# Reading the interface between a minibinder and PurS

The starting design is a 64-residue minibinder that lays two helices against bacterial PurS, a subunit of phosphoribosylformylglycinamidine synthase.

Target sequence: MNKKAIVYIRLKDGVLDPQGITIERAILNMGYDAISSVRSGKFFELEVSGKDGKTEKQINEICRKLLANPIIEKFEVEYIK

Starting design: SNILKMSLEEKLQYKRDNFLEEQAGYEALAAEGDEEIRKEIEAFLQNLKEHFARVKEWLREQAQ

This is the structural model for those sequences.
Amino acid sequence: MNKKAIVYIRLKDGVLDPQGITIERAILNMGYDAISSVRSGKFFELEVSGKDGKTEKQINEICRKLLANPIIEKFEVEYIK
Amino acid sequence: SNILKMSLEEKLQYKRDNFLEEQAGYEALAAEGDEEIRKEIEAFLQNLKEHFARVKEWLREQAQ
């Protein structure tokens, strides 16, 4: 049975977020002032042909080197049956 | 499409596109900021460029 993994990519604390700032300004310009800040992010849904710990190690390496930019981003992996 | 099955050229293009998007976003912020903000972002952009170069090398080594 194939498994799924969801990789959440978020900006590290303190890193400027050009997209978030742009969206924040747009929301304010539309007249909504209840939202004080916006932080953007992305996620990837991976289809995994499950092998156990070796697969998990490979996914973590891909997250660190391909999917996330460790200068600006952190990642979190969620495995779903 | 499955990112895990991407060819070397597809992985390189993916990282290049991401880097260009990141660079453009931070450059736009720097253009709006004062001199202190611009200097901070320029140093940050240099770190992004160096990381991109290292990732390209890593990807090429993995393909051999």

Binder helix 1 runs from the target's F44 and L66 to a nonpolar patch formed by target L16, P18 and I21. Helix 2 lies along the target loop carrying P70, I71 and I72, and reaches target E61 and K65.

All structures and outcomes are computed rather than measured, with each effect drawn from comparing how a model rates the predicted interfaces. Every step mutates the parent sequence, meaning the best design so far, and is judged against it.

## Along the two helices

Q: What happens when N47V is made in the middle of helix 2?

A: Predicted binding is greatly improved, and N47V enters the parent sequence. The asparagine only grazes target I71, whereas valine packs against it. A compact nonpolar side chain is probably a better partner for this hydrophobic loop residue than an amide.

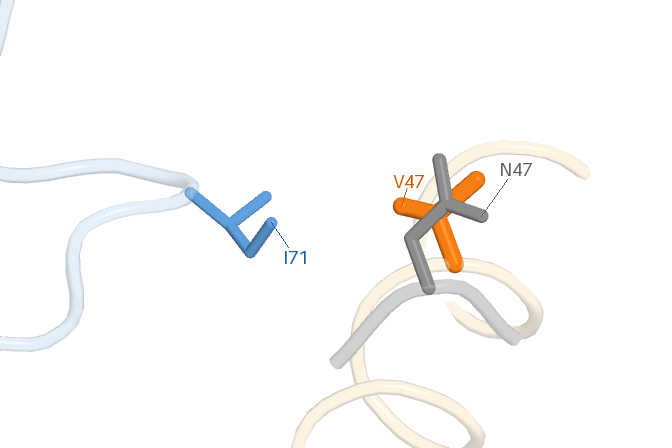
Binder mutation N47V beside target I71, with the old side chain gray, the new one orange and the target blue. Dashes in these pictures mark polar contacts in a single prediction; the discussion ignores those that don't recur across predictions.

Q: How does Q62Y, near the end of helix 2, fare?

A: It ranks lower and is dropped. A faint contact with target E61 gives way to a faint one with target I62, which does little to explain the decline.

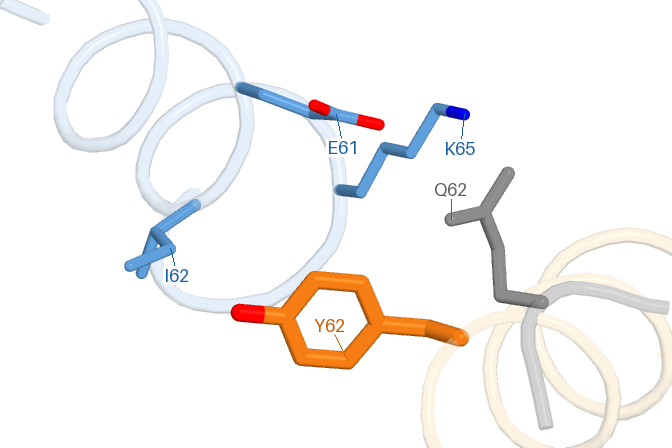
Q62Y with target E61, I62 and K65.

Q: What do G25P and L29A do together in helix 1?

A: The pair comes out far behind, and the model cannot place the binder with confidence. In the parent sequence, G25 lies lightly against target P18, while L29 covers target L16, P18 and I21. Proline may distort the helix and alanine may be too short for the patch, but their effects are not separated.

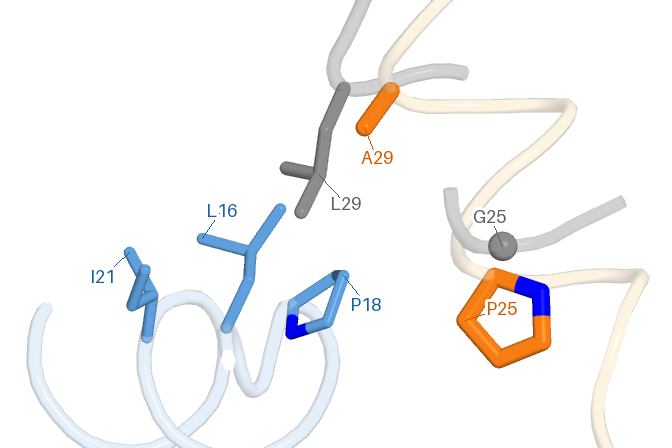
L29A and G25P with target L16, P18 and I21.

Q: Suppose helix 2 takes V55W and Q62W. What follows?

A: Predicted binding is sharply reduced. Both original residues are marginal to the interface. Binder W55 now hydrogen-bonds to the backbone of target K65, and W62 hydrogen-bonds to target E61 while resting on E61, I62 and K65. These gains do not explain the result, and they show that more contact need not mean a better design.

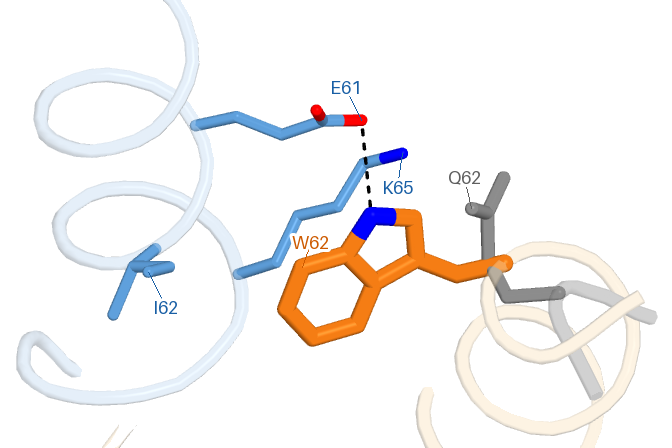
Q62W with target E61, I62 and K65.

Q: Where does a helix 1 variant with Y26F and L29Y rank?

A: It ranks far lower. Without its hydroxyl, binder residue 26 loses a hydrogen bond to the backbone of target L16. Neither new ring keeps the packing against target P18, and binder I41 also loses its hold on target L16. Either mutation, or both, could be spoiling the fit.

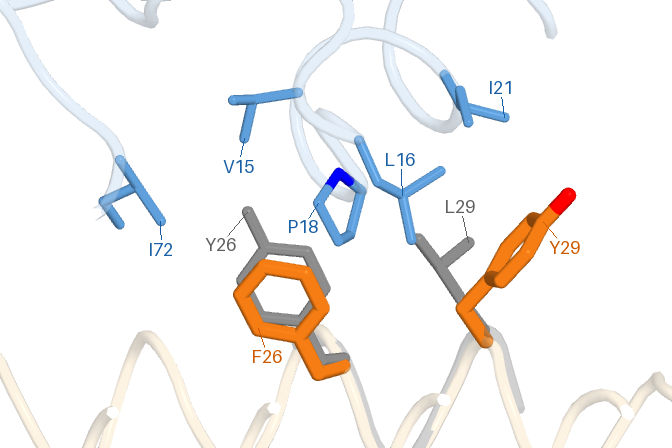
Y26F and L29Y among target V15, L16, P18, I21 and I72.

## The middle of helix 2

Q: What is the effect of F44I in the binder's helix 2?

A: The design comes out far ahead, so F44I joins N47V in the parent sequence. Phenylalanine rests on target I71 and I72, while isoleucine only brushes target V15 and L16, and the binder shifts. Binder L4 now meets target L46, K5 forms a salt bridge with target E47, and E40 lies against target L16. In exchange, binder K11 and Y14 leave target L66, and E22 loses its hydrogen bond to target N69. The benefit may come from this new seating more than from isoleucine's own contacts.

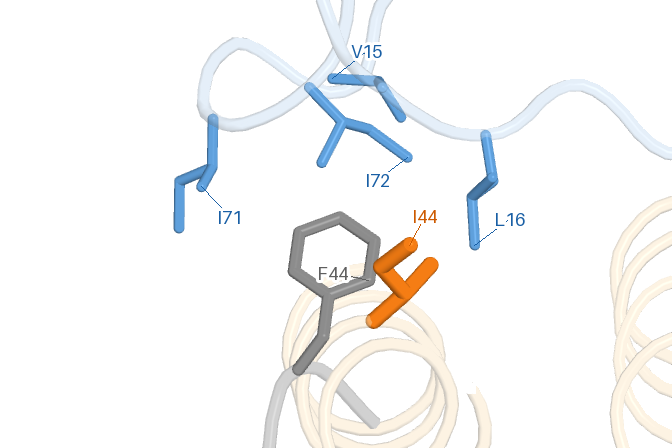
Binder F44I with target V15, L16, I71 and I72.

Q: And if I44V is combined with H51Y on the same helix?

A: By the model, this variant is much less likely to bind. Valine just reaches target I72, and tyrosine extends the histidine's contact with target N69 to P70 and I71. The binder shifts again, reversing the gains and losses elsewhere that accompany F44I. That reversal may be the cost, though it cannot be assigned to either mutation.

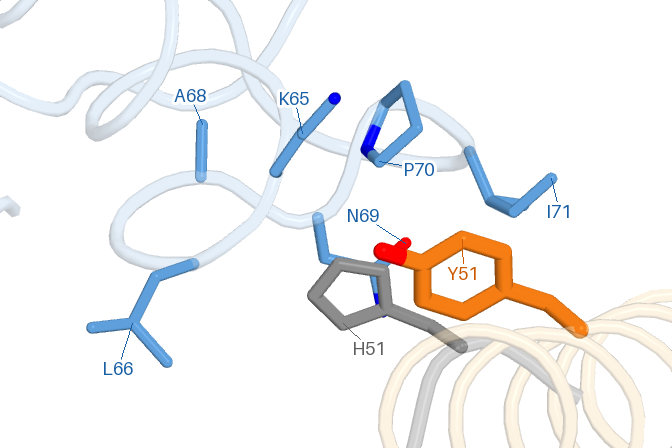
H51Y with target K65, L66, A68, N69, P70 and I71.

## The face of helix 1

Q: What does Y14L do, early in helix 1?

A: Predicted binding is reduced. Tyrosine lies against F44 on a target strand, but leucine finds no lasting partner, and the contacts of binder L4 and K5 with target L46 and E47 disappear. A new hydrogen bond from binder H51 to the backbone of target A68 apparently does not make up for the lost aromatic packing.

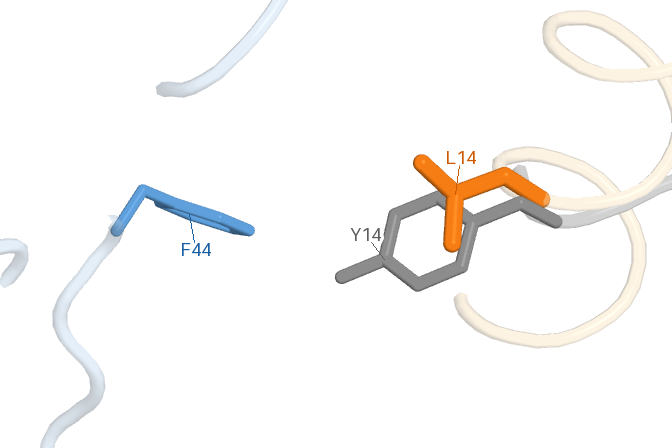
Y14L beside target F44.

Q: How about K15I, one residue along?

A: This design ranks far lower. Lysine both packs against target L66 and hydrogen-bonds to its backbone, whereas isoleucine has no side-chain donor and hardly reaches it. Binder L59 also loses target L66, and the contacts with target L46 and E47 go. Lysine's length and polar tip seem to help anchor the binder.

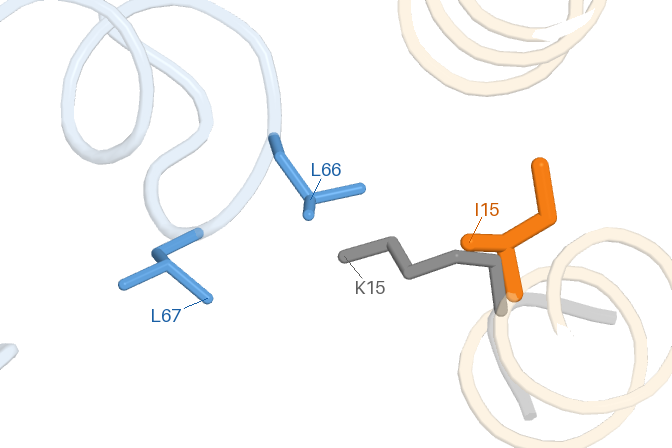
K15I with target L66 and L67.

Q: What comes of adding two acids to helix 1 with N18E and G25D?

A: Predicted binding is improved, and both mutations pass into the parent sequence. Where asparagine merely skims target K42, the longer, negatively charged glutamate forms a salt bridge. Aspartate packs against target P18, which glycine scarcely meets. This step alone cannot divide the credit.

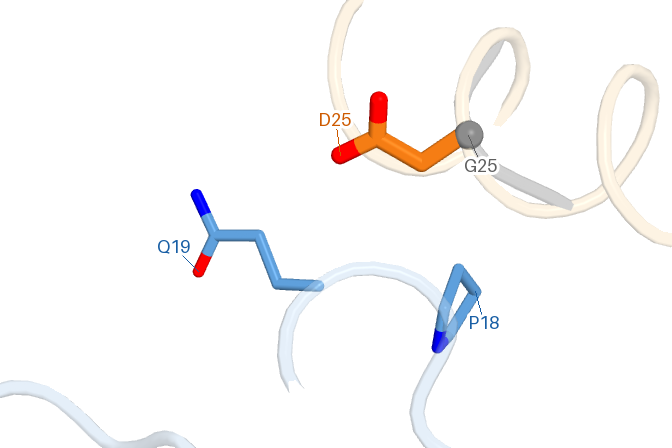
G25D with target P18 and Q19.

Q: How does the model respond to E18W in this helix?

A: The variant falls far behind. Tryptophan lies against target K42 but cannot pair with its charge, and a new hydrogen bond from binder H51 to the backbone of target A68 does not rescue it. This suggests that the salt bridge matters, although the ring's bulk may also hurt.

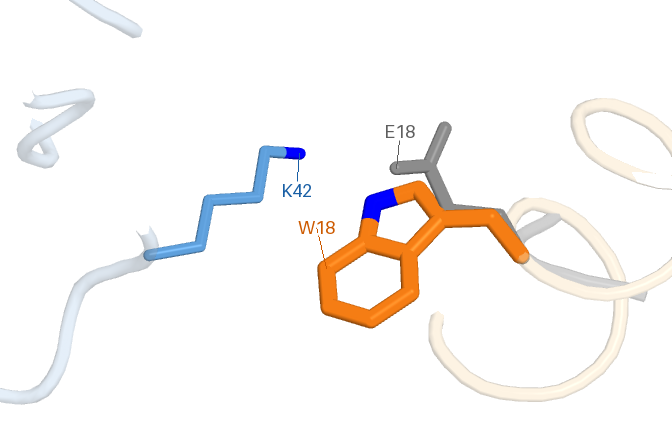
E18W beside target K42.

Q: Does D25N, further along helix 1, change the prediction?

A: Predicted binding is essentially unchanged, and the parent sequence keeps D25. Asparagine sits against target P18 as aspartate does, so a negative charge appears unnecessary here.

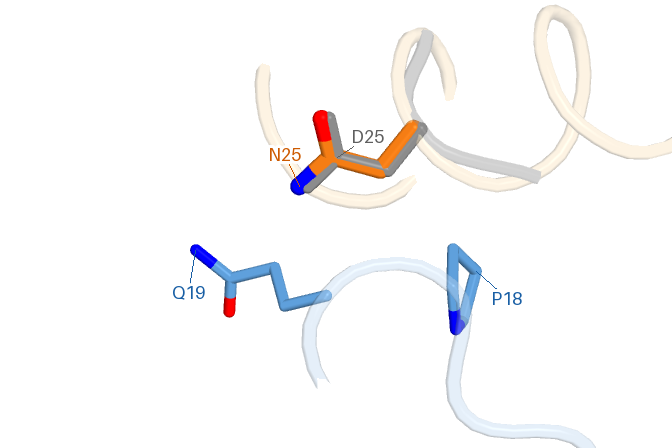
D25N with target P18 and Q19.

Q: What about reversing a helix 1 charge with E21K?

A: The two designs rank about level, and E21 stays. Both glutamate and lysine only graze target Q19, probably too lightly for their charge to count.

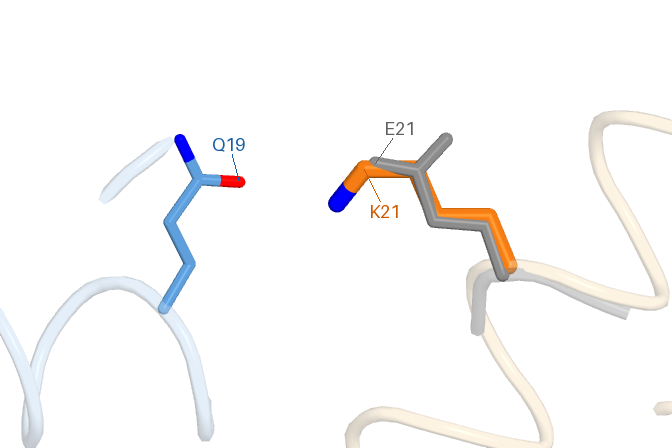
E21K beside target Q19.

Q: What does E21R give at the same position?

A: It is about as likely to bind, by the model, and is not carried forward. Arginine makes no consistent contact with the target, so the light touch on target Q19 seems dispensable.

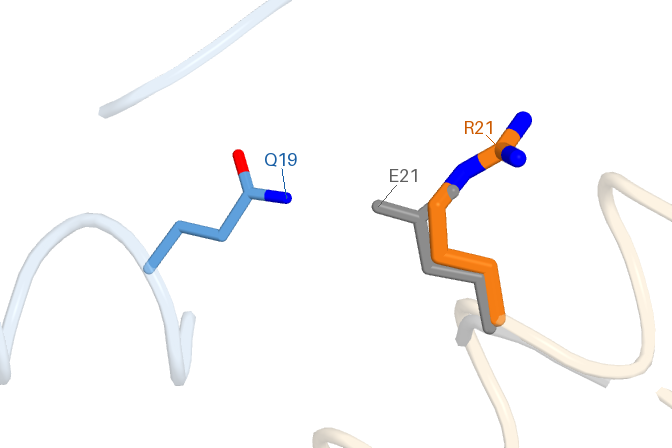
E21R beside target Q19.

## Around the target's loops and K42

Q: How do Y26G in helix 1 and V47Y in helix 2 fare together?

A: They rank far lower. Glycine gives up the tyrosine's packing and its hydrogen bond to the backbone of target L16, and binder D25 slips off target P18. The new Y47 contacts target I71 and I72 and makes a backbone hydrogen bond with target N69. Other contacts appear too, including binder I44 with target L16. Losing Y26 is a plausible cause, but so is the bulk at position 47.

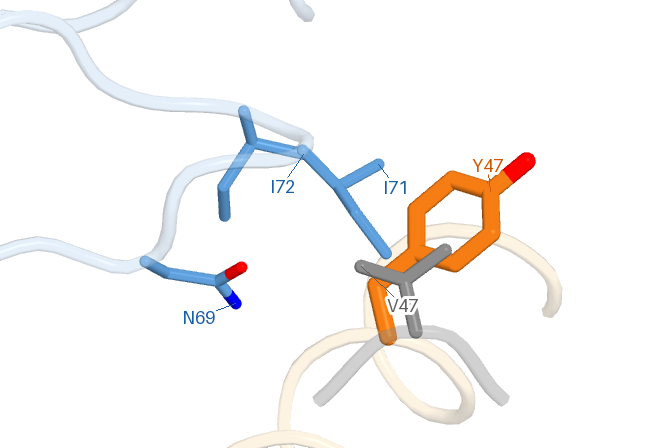
V47Y with target N69, I71 and I72.

Q: What is the result of E40F, early in helix 2?

A: It comes out behind in the prediction. Glutamate and phenylalanine both rest on target L16, so the contacts leave the difference unexplained.

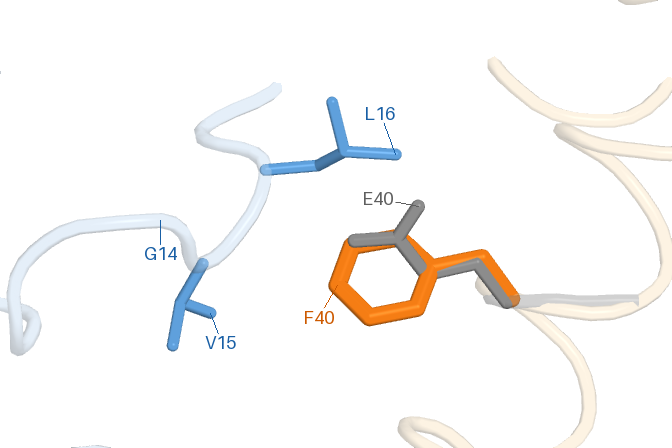
E40F with target G14, V15 and L16.

Q: What if E18K in helix 1 accompanies L48A in helix 2?

A: Predicted binding is greatly reduced. Target K42 loses its salt bridges with binder residues 18 and 22, and now has another lysine nearby. Alanine keeps leucine's slight contact with target N69 but not with I72, and packing around target L46 and L66 rearranges. The loss of charge pairing fits the E18W result, though L48A may contribute.

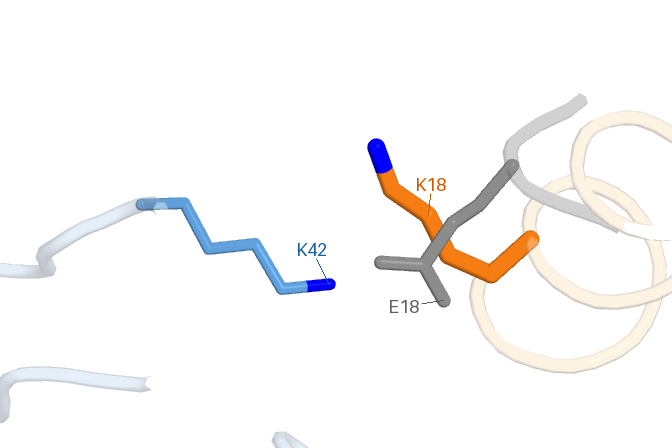
E18K beside target K42.

Q: Where does V47W, alone in helix 2, leave the design?

A: It lands far behind the parent sequence. Tryptophan keeps valine's contact with target I71 and adds I72, while binder H51 gains a hydrogen bond to the backbone of target A68. The contacts alone do not explain the drop, but taken with N47V and the V47Y pair, it suggests a site suited to a small nonpolar residue.

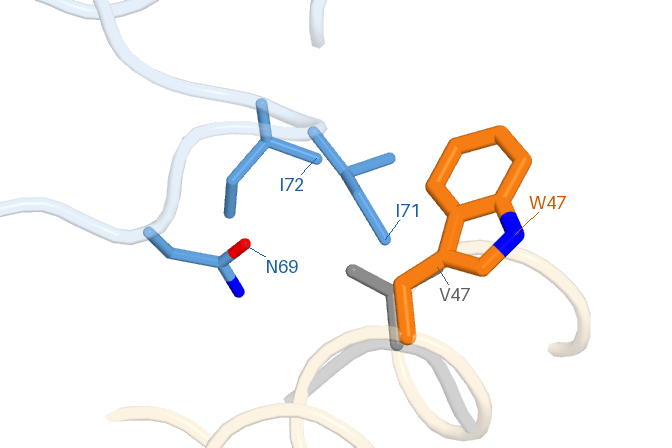
V47W with target N69, I71 and I72.

Q: What does R54P do, later in helix 2?

A: The model finds it much less likely to bind. Arginine only brushes target N69 and I71, and proline has no stable partner, although binder W58 gains contact with target I62. With so little contact lost, disruption of the helix by proline is the likelier cause.

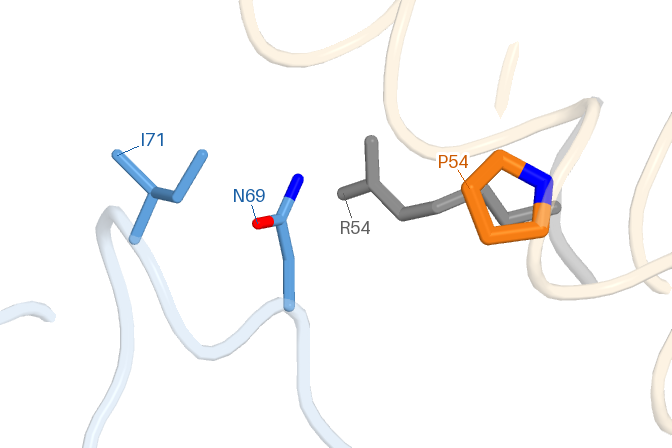
R54P with target N69 and I71.

## The whole interface

The best design overall carries N18E, G25D, F44I and N47V. It ranks far higher than the start, and its interface is predicted with confidence.

Final design: SNILKMSLEEKLQYKRDEFLEEQADYEALAAEGDEEIRKEIEAILQVLKEHFARVKEWLREQAQ

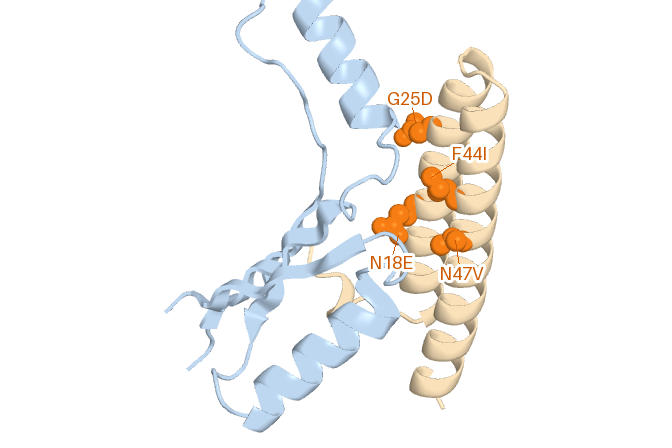
The final complex, with the target pale blue, the binder pale orange and the side chains that differ from the start as orange spheres.

On binder helix 1, the predictions favor an aromatic residue at 14 against target F44, a lysine at 15 reaching the backbone of target L66, and a glutamate at 18 that joins E22 in pairing with target K42. They also favor keeping Y26 and L29 over the patch of target L16, P18 and I21, although these two are changed only in double mutants. Binder position 25 accepts aspartate or asparagine against target P18, and position 21 tolerates either charge.

On helix 2, they favor a compact nonpolar residue at 47 against target I71, isoleucine over phenylalanine at 44, and glutamate over phenylalanine at 40. Binder H51, W58 and L59 continue this face along target N69, K65 and L66.

The predictions argue against proline within either helix, against removing the charge partner of target K42, and against large aromatic residues at binder positions 47 and 62, even where they add contacts.